Engineer: A tyrosine on a target loop sits between two helices of the starting binder. The target is 4-hydroxy-4-methyl-2-oxoglutarate aldolase from unclassified Betaproteobacteria, or possibly one domain of it.

Target sequence: MTMFKTADLYDAHGDQVHVLAPMLRHFGGTQRFCGTIATLAVYEDNLLVHEQLKEPGKGRVIVIDGAGSLRAAIVGDILAQRAKDMGYVGFVINGCVRDVADCARIEIGLMAIAANPTRPKKKGFGERALPLAFGGVKFVPGDWLYADEDGVLVCARKLV

Starting minibinder, 85 residues: NYFLELFERLLAQLPPEVREEILREFLEAIERVEEEEEEDGEDGEDGEGDDEEDAEEYRLYRAFFEYRRRAQARYLAQLDAEQAQ

The predicted pose of the binder on its target:
């Protein structure tokens, strides 16, 4: 059941879904994707993204809270391709991405605030697997995320 | 201090009284990091300055992530309360 529309899910499931504020754009080759959530909290640093991608994706969506920093990208085409190869279905990023022309050719979801050519650090500061909050929505590891052209929904249970 | 600017944006999603509380605690933590750097540097030679700056940067990052976690916990609680209505 990957042929969903977020508007239909909202209409069918009402109070149980939570709608992310419209703060992100699509940069990936697909604009409709869903899966359970894996979380990263980082700041201008992508070492933990590299570490996450050593794990099988199992259809998960990686939600990255980069603290809303517009000063550096966290993910580019190399990590987007690696995520696809590992079985992740997408990224939802409170932060920036780079190499967006190449990212658009990769069949994975990739939502972020904006593009920025600046490279991140690789110091490893941050945490994995914590609940996150941004844009009026909680992102809890294991919850379900649904994204399409209209936006992002999060729900504690699987809807489709 | 660029941490302060970013941290204030992170706090903007919280009620004003919670914002002020966490901001005060963050500023105290930053001041403590700066005081620790002065103590560490009093006996150092010129060559040790680079190591001290790296150590200060590390401690500043730790403070930022600690208080970001606190702000996140308050925001999560706020969202839970709004959704329980």
């Amino acid at each position: 059941m990957t042929m969903f529309k977020t508007a239909d899910l909202y209409d069918a499931h009402g109070d149980q879904v939570h709608v992310l504020a419209p703060m992100l754009r699509h940069f990936g080759g697909t604009q409709r994707f869903c899966g359970t959530i894996a979380t990263l909290a980082v700041y201008e640093d992508n070492l933990l993204v590299h570490e996450q991608l050593k794990e099988p994706g199992k259809g998960r969506v990686i939600v990255i809270d980069g603290a809303g920093s517009l000063r550096a990208a966290i993910v580019g085409d190399i990590l987007a391709q690696r995520a696809k190869d590992m079985g992740y279905v997408g990224f939802v990023i409170n932060g920036c991405v780079r190499d967006v022309a190449d990212c658009a050719r990769i069949e994975i979801g990739l939502m972020a605030i904006a593009a920025n050519p600046t490279r991140p650090k690789k110091k490893g500061f941050g945490e994995r697997a914590l609940p996150l909050a941004f844009g009026g929505v909680k992102f809890v590891p294991g919850d379900w995320l649904y994204a399409d052209e209209d936006g992002v929904l999060v729900c504690a249970r699987k809807l489709v | 201090n660029y941490f302060l600017e970013l941290f204030e944006r992170l706090l903007a999603q919280l009620p004003p009284e919670v914002r002020e509380e966490i901001l005060r605690e963050f500023l105290e933590a930053i001041e403590r990091v700066e005081e620790e750097e002065e103590e560490d540097g009093e006996d150092g030679e010129d060559g040790e300055g680079d190591d001290e700056e790296d150590a200060e940067e590390y401690r500043l990052y730790r403070a930022f992530f600690e208080y970001r976690r606190r702000a996140q916990a308050r925001y999560l609680a706020q969202l839970d309360a709004e959704q329980a209505q």

Analyst: That is the target's Tyr43, flanked by binder helices 1 and 3. Helix 3 continues past the target's Asp65 and Ala133 to Lys138 and His18. Every structure and outcome here is computed by a prediction model, with no measurement of binding behind it. Each mutant is compared with the template, the best design so far.

Engineer: The first mutant combines Y2V, G49E, Y61T and F65M. Binder Tyr2 touches the target's Tyr43 and Arg71, Tyr61 touches Tyr43 and Phe125, and Phe65 touches those two plus Val42 and Gly126. Gly49 is in a loop, without lasting contact.

Analyst: It ranks better and becomes the template. Val2 keeps only Arg71, Thr61 keeps both partners, Met65 keeps only Tyr43, and Glu49 stays free. Binder Phe64 also reaches the target's Ala67. Fewer bulky rings around Tyr43 may let the helices settle, but no single mutation can take the credit.

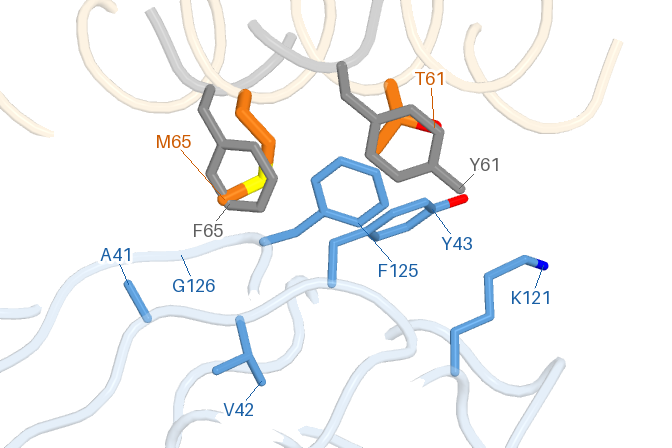
F65M and Y61T near the target's Val42, Tyr43 and Phe125, with old side chains gray, new ones orange and target residues blue. Each close-up shows one of several predicted models, with close polar atoms joined by dashes; the description keeps to bonds found in a majority of the models.

Engineer: What about G44A with Q72N? Gly44 is a binder loop residue with no steady partner, while Gln72 rests on the target's Ala133 and hydrogen-bonds to its backbone.

Analyst: The pair is disfavored by the calculation and dropped. Asn72 bonds to the backbones of Pro131 and Ala133 but no longer packs against Ala133, and binder Arg68 loses its packing on Asp65. The shorter amide may fit this strand less snugly, though Ala44 could contribute.

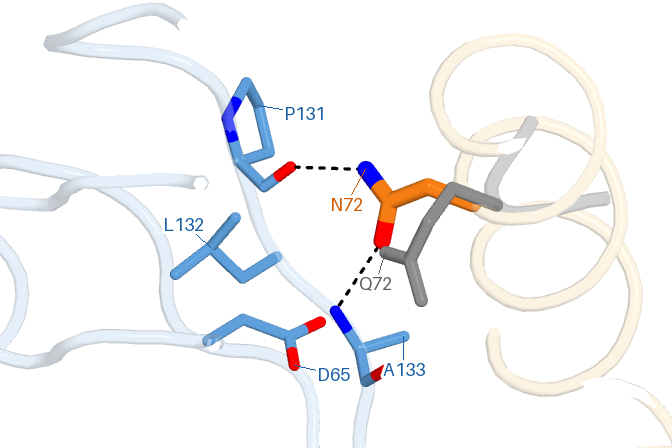
Q72N beside the target's Pro131, Leu132 and Ala133.

Engineer: And A73E? Ala73 is on binder helix 3, clear of the target.

Analyst: The prediction is essentially unchanged, so the template stays. Glu73 finds no partner either.

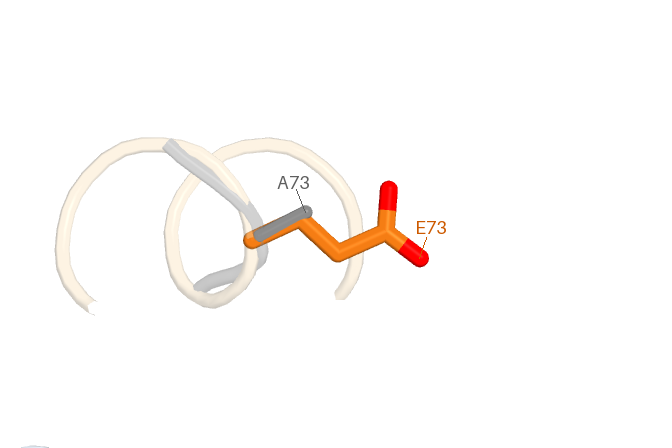
A73E, with no target residue close enough to draw.

Engineer: Next come F7M in helix 1 and A81E in helix 3. Neither original residue holds a contact with the target.

Analyst: This mutant comes out ahead in the prediction, and both mutations carry forward. The new residues make no steady target contact, so the interface contacts don't explain the gain.

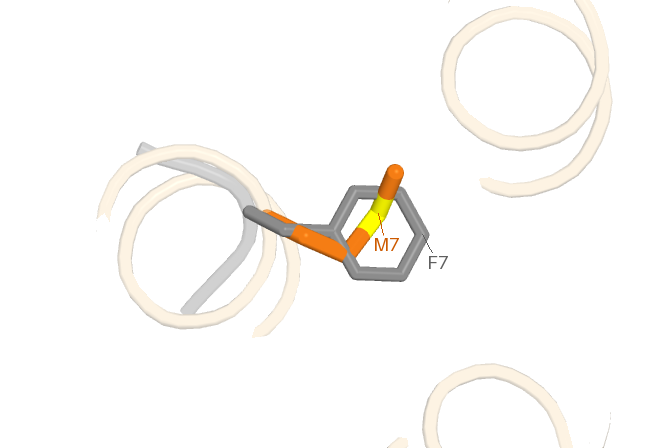
F7M, with no target residue within drawing range.

Engineer: How do E57L and Y75V fare? Binder Glu57 forms a salt bridge with the target's Lys121, and Tyr75 lies on Ala133 while hydrogen-bonding to the Gly136 backbone.

Analyst: The modelled interface deteriorates, and neither is kept. Leu57 cannot pair with the lysine. Val75 still touches Ala133 but has no hydroxyl for the backbone bond, and binder Leu79 slips off Val137. Either lost polar link could be responsible.

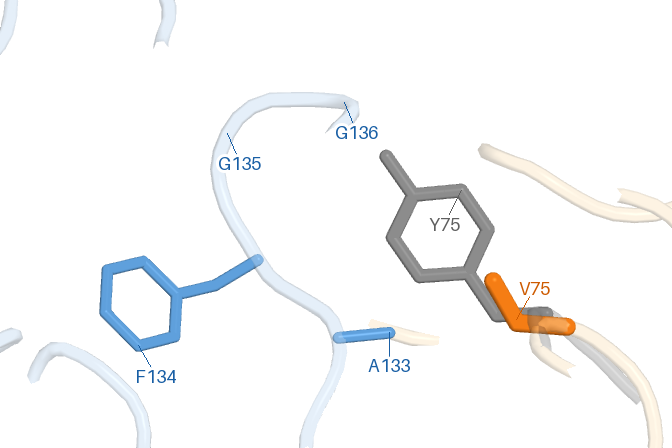
Y75V against the target stretch from Ala133 to Gly136.

Engineer: Take V2T, F3M, L6A and L79F together. Binder Val2 touches Arg71, Phe3 touches Tyr43, Leu6 touches Tyr43 and Ser69, and Leu79 covers Gly136, Val137 and Lys138.

Analyst: It ranks far worse and is discarded. Thr2 and Ala6 only graze the target, while Met3 and Phe79 keep their partners. Binder Asn1 picks up Arg71 and Arg62 picks up Phe125, but Tyr75 loses its bond to Gly136. Looser helix 1 packing or crowding by Phe79 are both plausible causes.

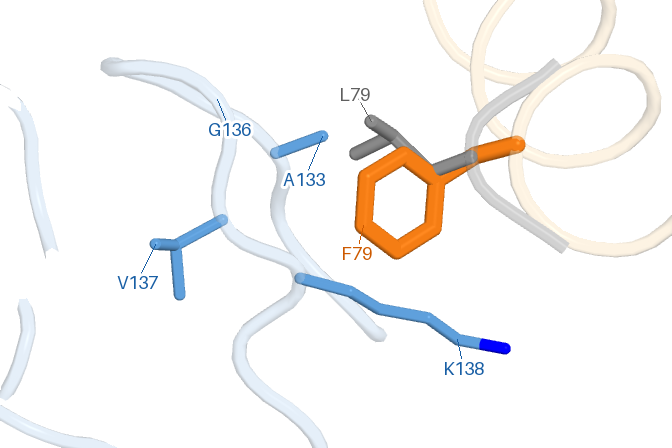
L79F beside the target's Gly136, Val137 and Lys138.

Engineer: Now V2P, F3L, E66K and R68A. Binder Val2 and Phe3 touch Arg71 and Tyr43 respectively, and Glu66 is free. Arg68 forms a salt bridge with the target's Asp65, bonds to the backbones of Val42 and Asp65, and packs on Asp65 and Ala67.

Analyst: It is predicted to bind much more weakly, so the template stands. Pro2 keeps Arg71 and adds a backbone hydrogen bond to Tyr43, but Leu3, Lys66 and Ala68 have no steady partners, and binder Gln83 leaves His18. I suspect the arginine most, since alanine offers neither its charge nor its hydrogen-bond donors, but this mutant doesn't isolate it.

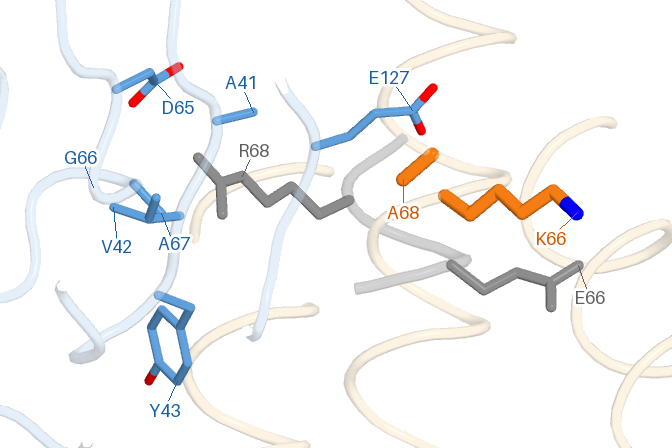
R68A and E66K with the target's Val42, Asp65, Ala67 and Glu127.

Engineer: What does Q83R do alone? Gln83, at the end of helix 3, packs against the target's His18 and hydrogen-bonds to it.

Analyst: It ranks about level and isn't adopted. Arg83 keeps both interactions and also touches Lys138. Placing two positive charges together may cancel the benefit of that extra packing.

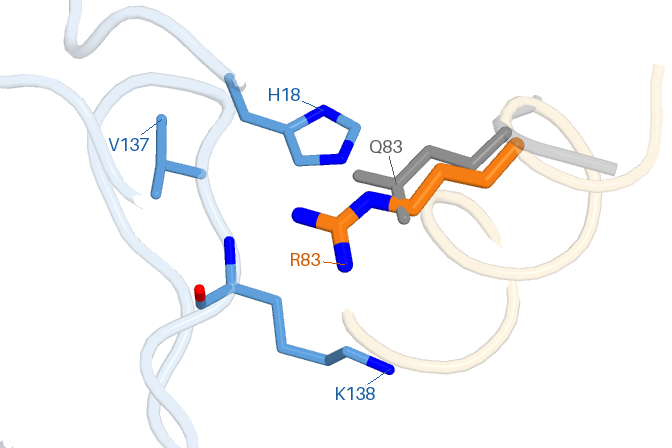
Q83R near the target's His18, Val137 and Lys138.

Engineer: And R68I with Q83E? Binder Arg68 holds the target's Val42, Asp65 and Ala67, and Gln83 holds His18.

Analyst: The calculation strongly disfavors this pair, and it is set aside. The model cannot place the binder reliably, so there are no new contacts to read. Isoleucine would leave the aspartate and nearby backbone without their polar partner, a likely cost, though Glu83 may share the blame.

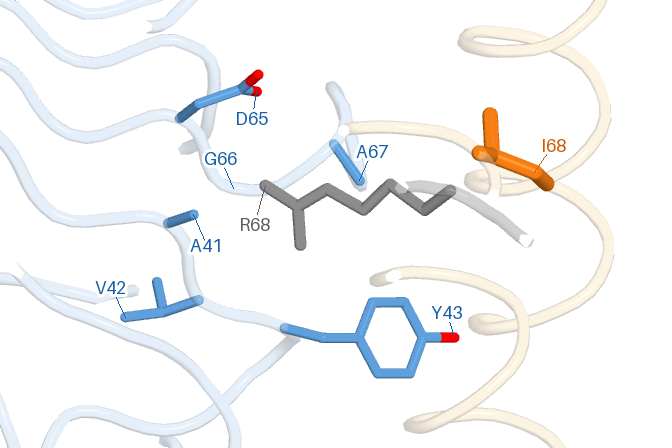
R68I laid onto the template's pose, near the target's Val42, Asp65 and Ala67.

Engineer: T61V swaps a hydroxyl for a methyl. Binder Thr61 sits against the target's Tyr43 and Phe125.

Analyst: It comes out behind in the prediction, so threonine stays. Val61 touches the same rings, and binder Gln13 gains hydrogen bonds to Asn94 and the Ala67 backbone. However, Phe3 loses Tyr43 and Gln83 loses its bond to His18. That suggests a shift of the whole binder, though the local contacts don't show why.

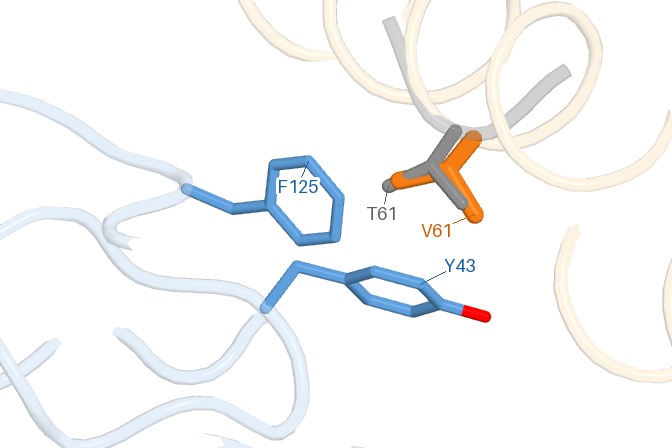
T61V beside the target's Tyr43 and Phe125.

Engineer: What about A55V? Ala55, early in helix 3, has no lasting target contact.

Analyst: The calculation is indifferent, and Ala55 remains. Valine makes no steady contact there either.

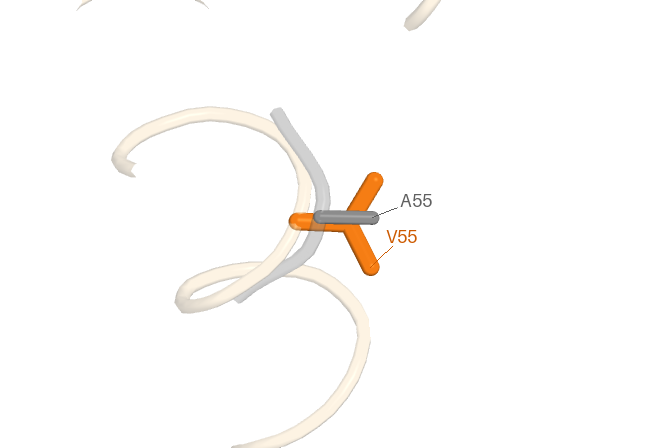
A55V, with no target residue near enough to show.

Engineer: Then Q83Y, again replacing the glutamine that packs and bonds with the target's His18?

Analyst: It is predicted to bind more tightly and becomes the template. Tyr83 gives up the hydrogen bond to His18, but packs on both His18 and Lys138 and bonds to the Lys138 backbone. The ring probably supplies the wider packing that arginine offers, without the charge repulsion.

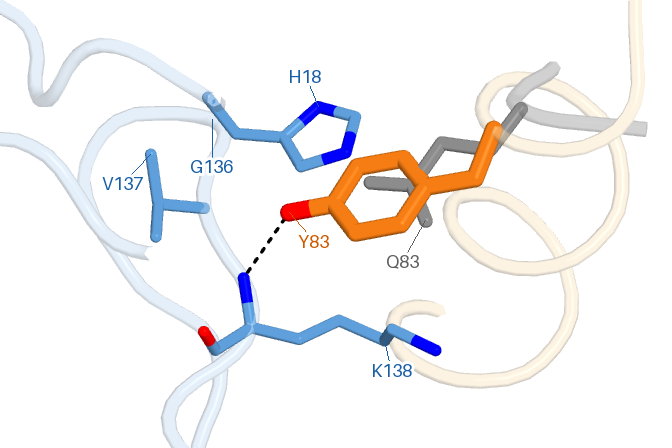
Q83Y with the target's His18, Val137 and Lys138.

Engineer: Consider M65E, R69Q, Y75L and L79D. Binder Met65 touches Tyr43, Arg69 forms a salt bridge with Glu127, Tyr75 engages Ala133 and Gly136, and Leu79 lies along Gly136 to Lys138.

Analyst: The mutant falls far behind in the prediction and is dropped. No dependable binding arrangement emerges. It puts carboxylates at two nonpolar packing positions while removing a salt bridge and the tyrosine hydroxyl, and any of these could matter.

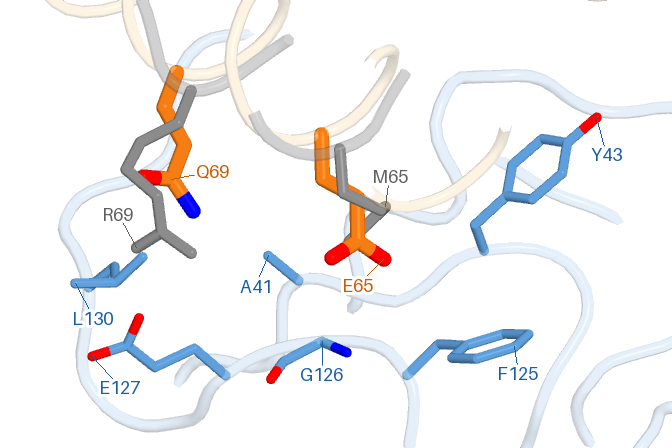
M65E and R69Q near the target's Tyr43, Phe125 and Glu127.

Engineer: How about L6A with P15R? Binder Leu6 touches Tyr43 and Ser69, and Pro15 is in a loop, off the interface.

Analyst: The ranking hardly moves, and the template is retained. Ala6 keeps only Tyr43, and Arg15 stays free. Binder Thr61 and Met65 lose Tyr43, while Gln13 bonds to the Gly135 backbone and Arg68 packs on Asp65. Those gains and losses may balance.

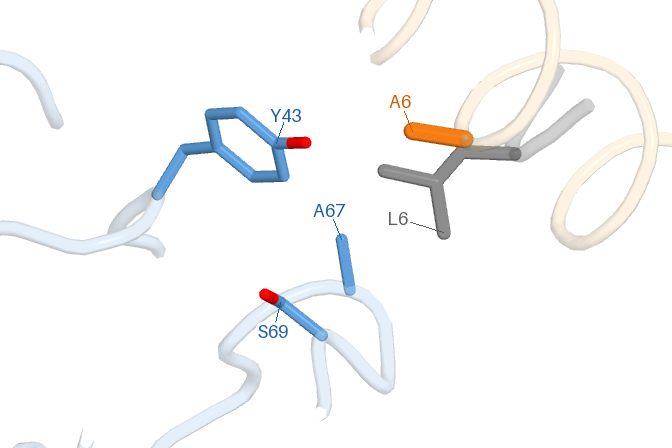
L6A near the target's Tyr43, Ala67 and Ser69.

Engineer: Next are E57D, R68N, R69S and L76I. Binder Glu57, Arg68 and Arg69 form salt bridges with Lys121, Asp65 and Glu127 respectively, Arg68 also bonding to target backbone. Leu76 covers Pro131, Ala133 and Lys138.

Analyst: It ranks worse, and none is kept. Asp57 preserves its bridge, but Asn68 merely brushes Ala67, Ser69 loses contact, and Ile76 moves to Pro131 and Leu132. Binder Phe3 leaves Tyr43, while Arg9, Gln13 and Tyr75 pick up the target's Leu70, Asn94 and Phe134. Those additions probably cannot replace the two arginines.

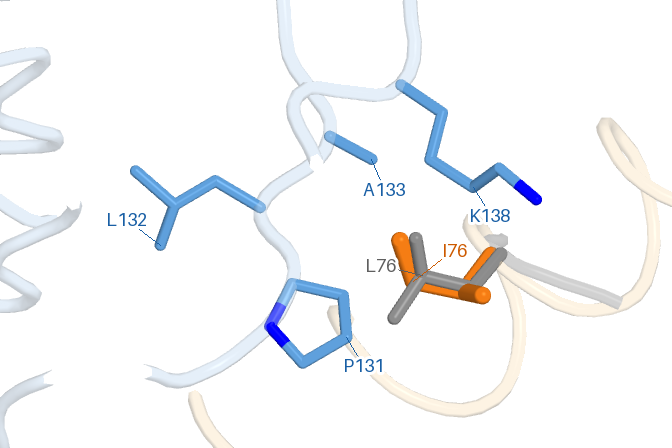
L76I beside the target's Pro131, Leu132, Ala133 and Lys138.

Engineer: And L6A by itself, trimming the leucine that touches Tyr43 and Ser69?

Analyst: The predicted result is much the same, so Leu6 stays. Ala6 still meets Tyr43, although binder Thr61 and Met65 lose it and Phe64 loses Ala67. Leucine's bulk seems dispensable in this template, which suggests L6A alone doesn't explain the large drop when it accompanies V2T, F3M and L79F.

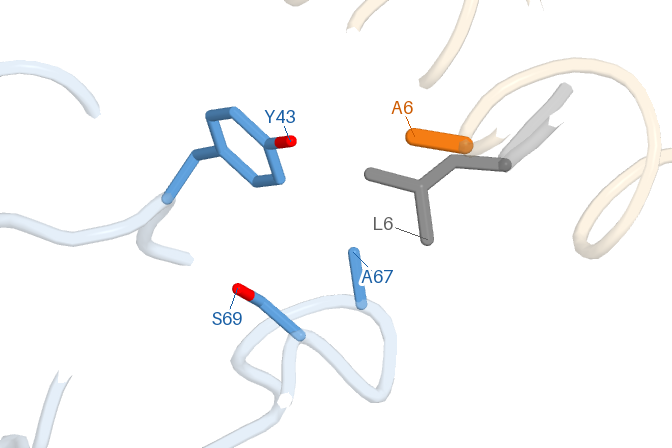
L6A alone, with the target's Tyr43, Ala67 and Ser69.

Engineer: Which design is best overall?

Analyst: The one carrying Y2V, F7M, G49E, Y61T, F65M, A81E and Q83Y. It ranks far better than the start, and its interface is predicted with confidence.

Final sequence: NVFLELMERLLAQLPPEVREEILREFLEAIERVEEEEEEDGEDGEDGEEDDEEDAEEYRLTRAFMEYRRRAQARYLAQLDEEYAQ

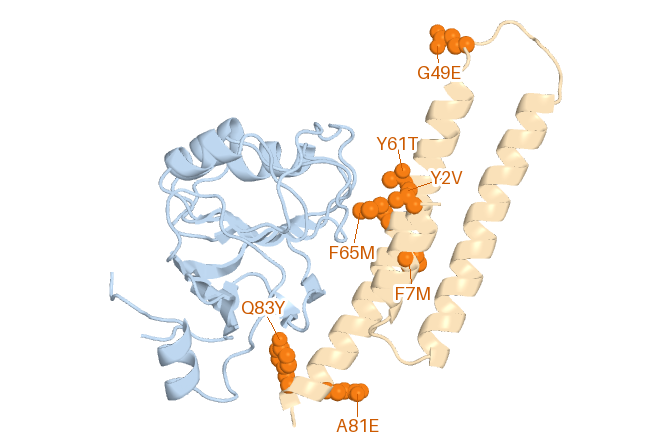
The final complex, with the target pale blue, the binder pale orange and side chains that differ from the start as orange spheres.

Engineer: So what does this target want from a binder?

Analyst: The predictions favor an interface carried mainly by helix 3. They favor arginine at binder position 68, pairing with the target's Asp65 and nearby backbone. Every mutant lacking it ranks worse, although each carries other mutations. On either side, an acid at 57 meets Lys121 and Arg69 meets Glu127.

Around the target's Tyr43 and Phe125, the favored design uses binder Phe3, Tyr58, Thr61, Phe64 and Met65. Threonine ranks above valine at 61, while position 6 tolerates alanine. Along the target's Pro131 to Lys138, it combines backbone hydrogen bonds from Gln72 and Tyr75 with nonpolar packing from Leu76 and Leu79, and Asp80 pairs with Lys138. At 83, tyrosine is favored over glutamine, while arginine brings no gain.

On the evidence of combined mutations, the predictions argue against removing the salt bridges, shortening the side chains that bond to target backbone, or putting acids at packing positions 65 and 79.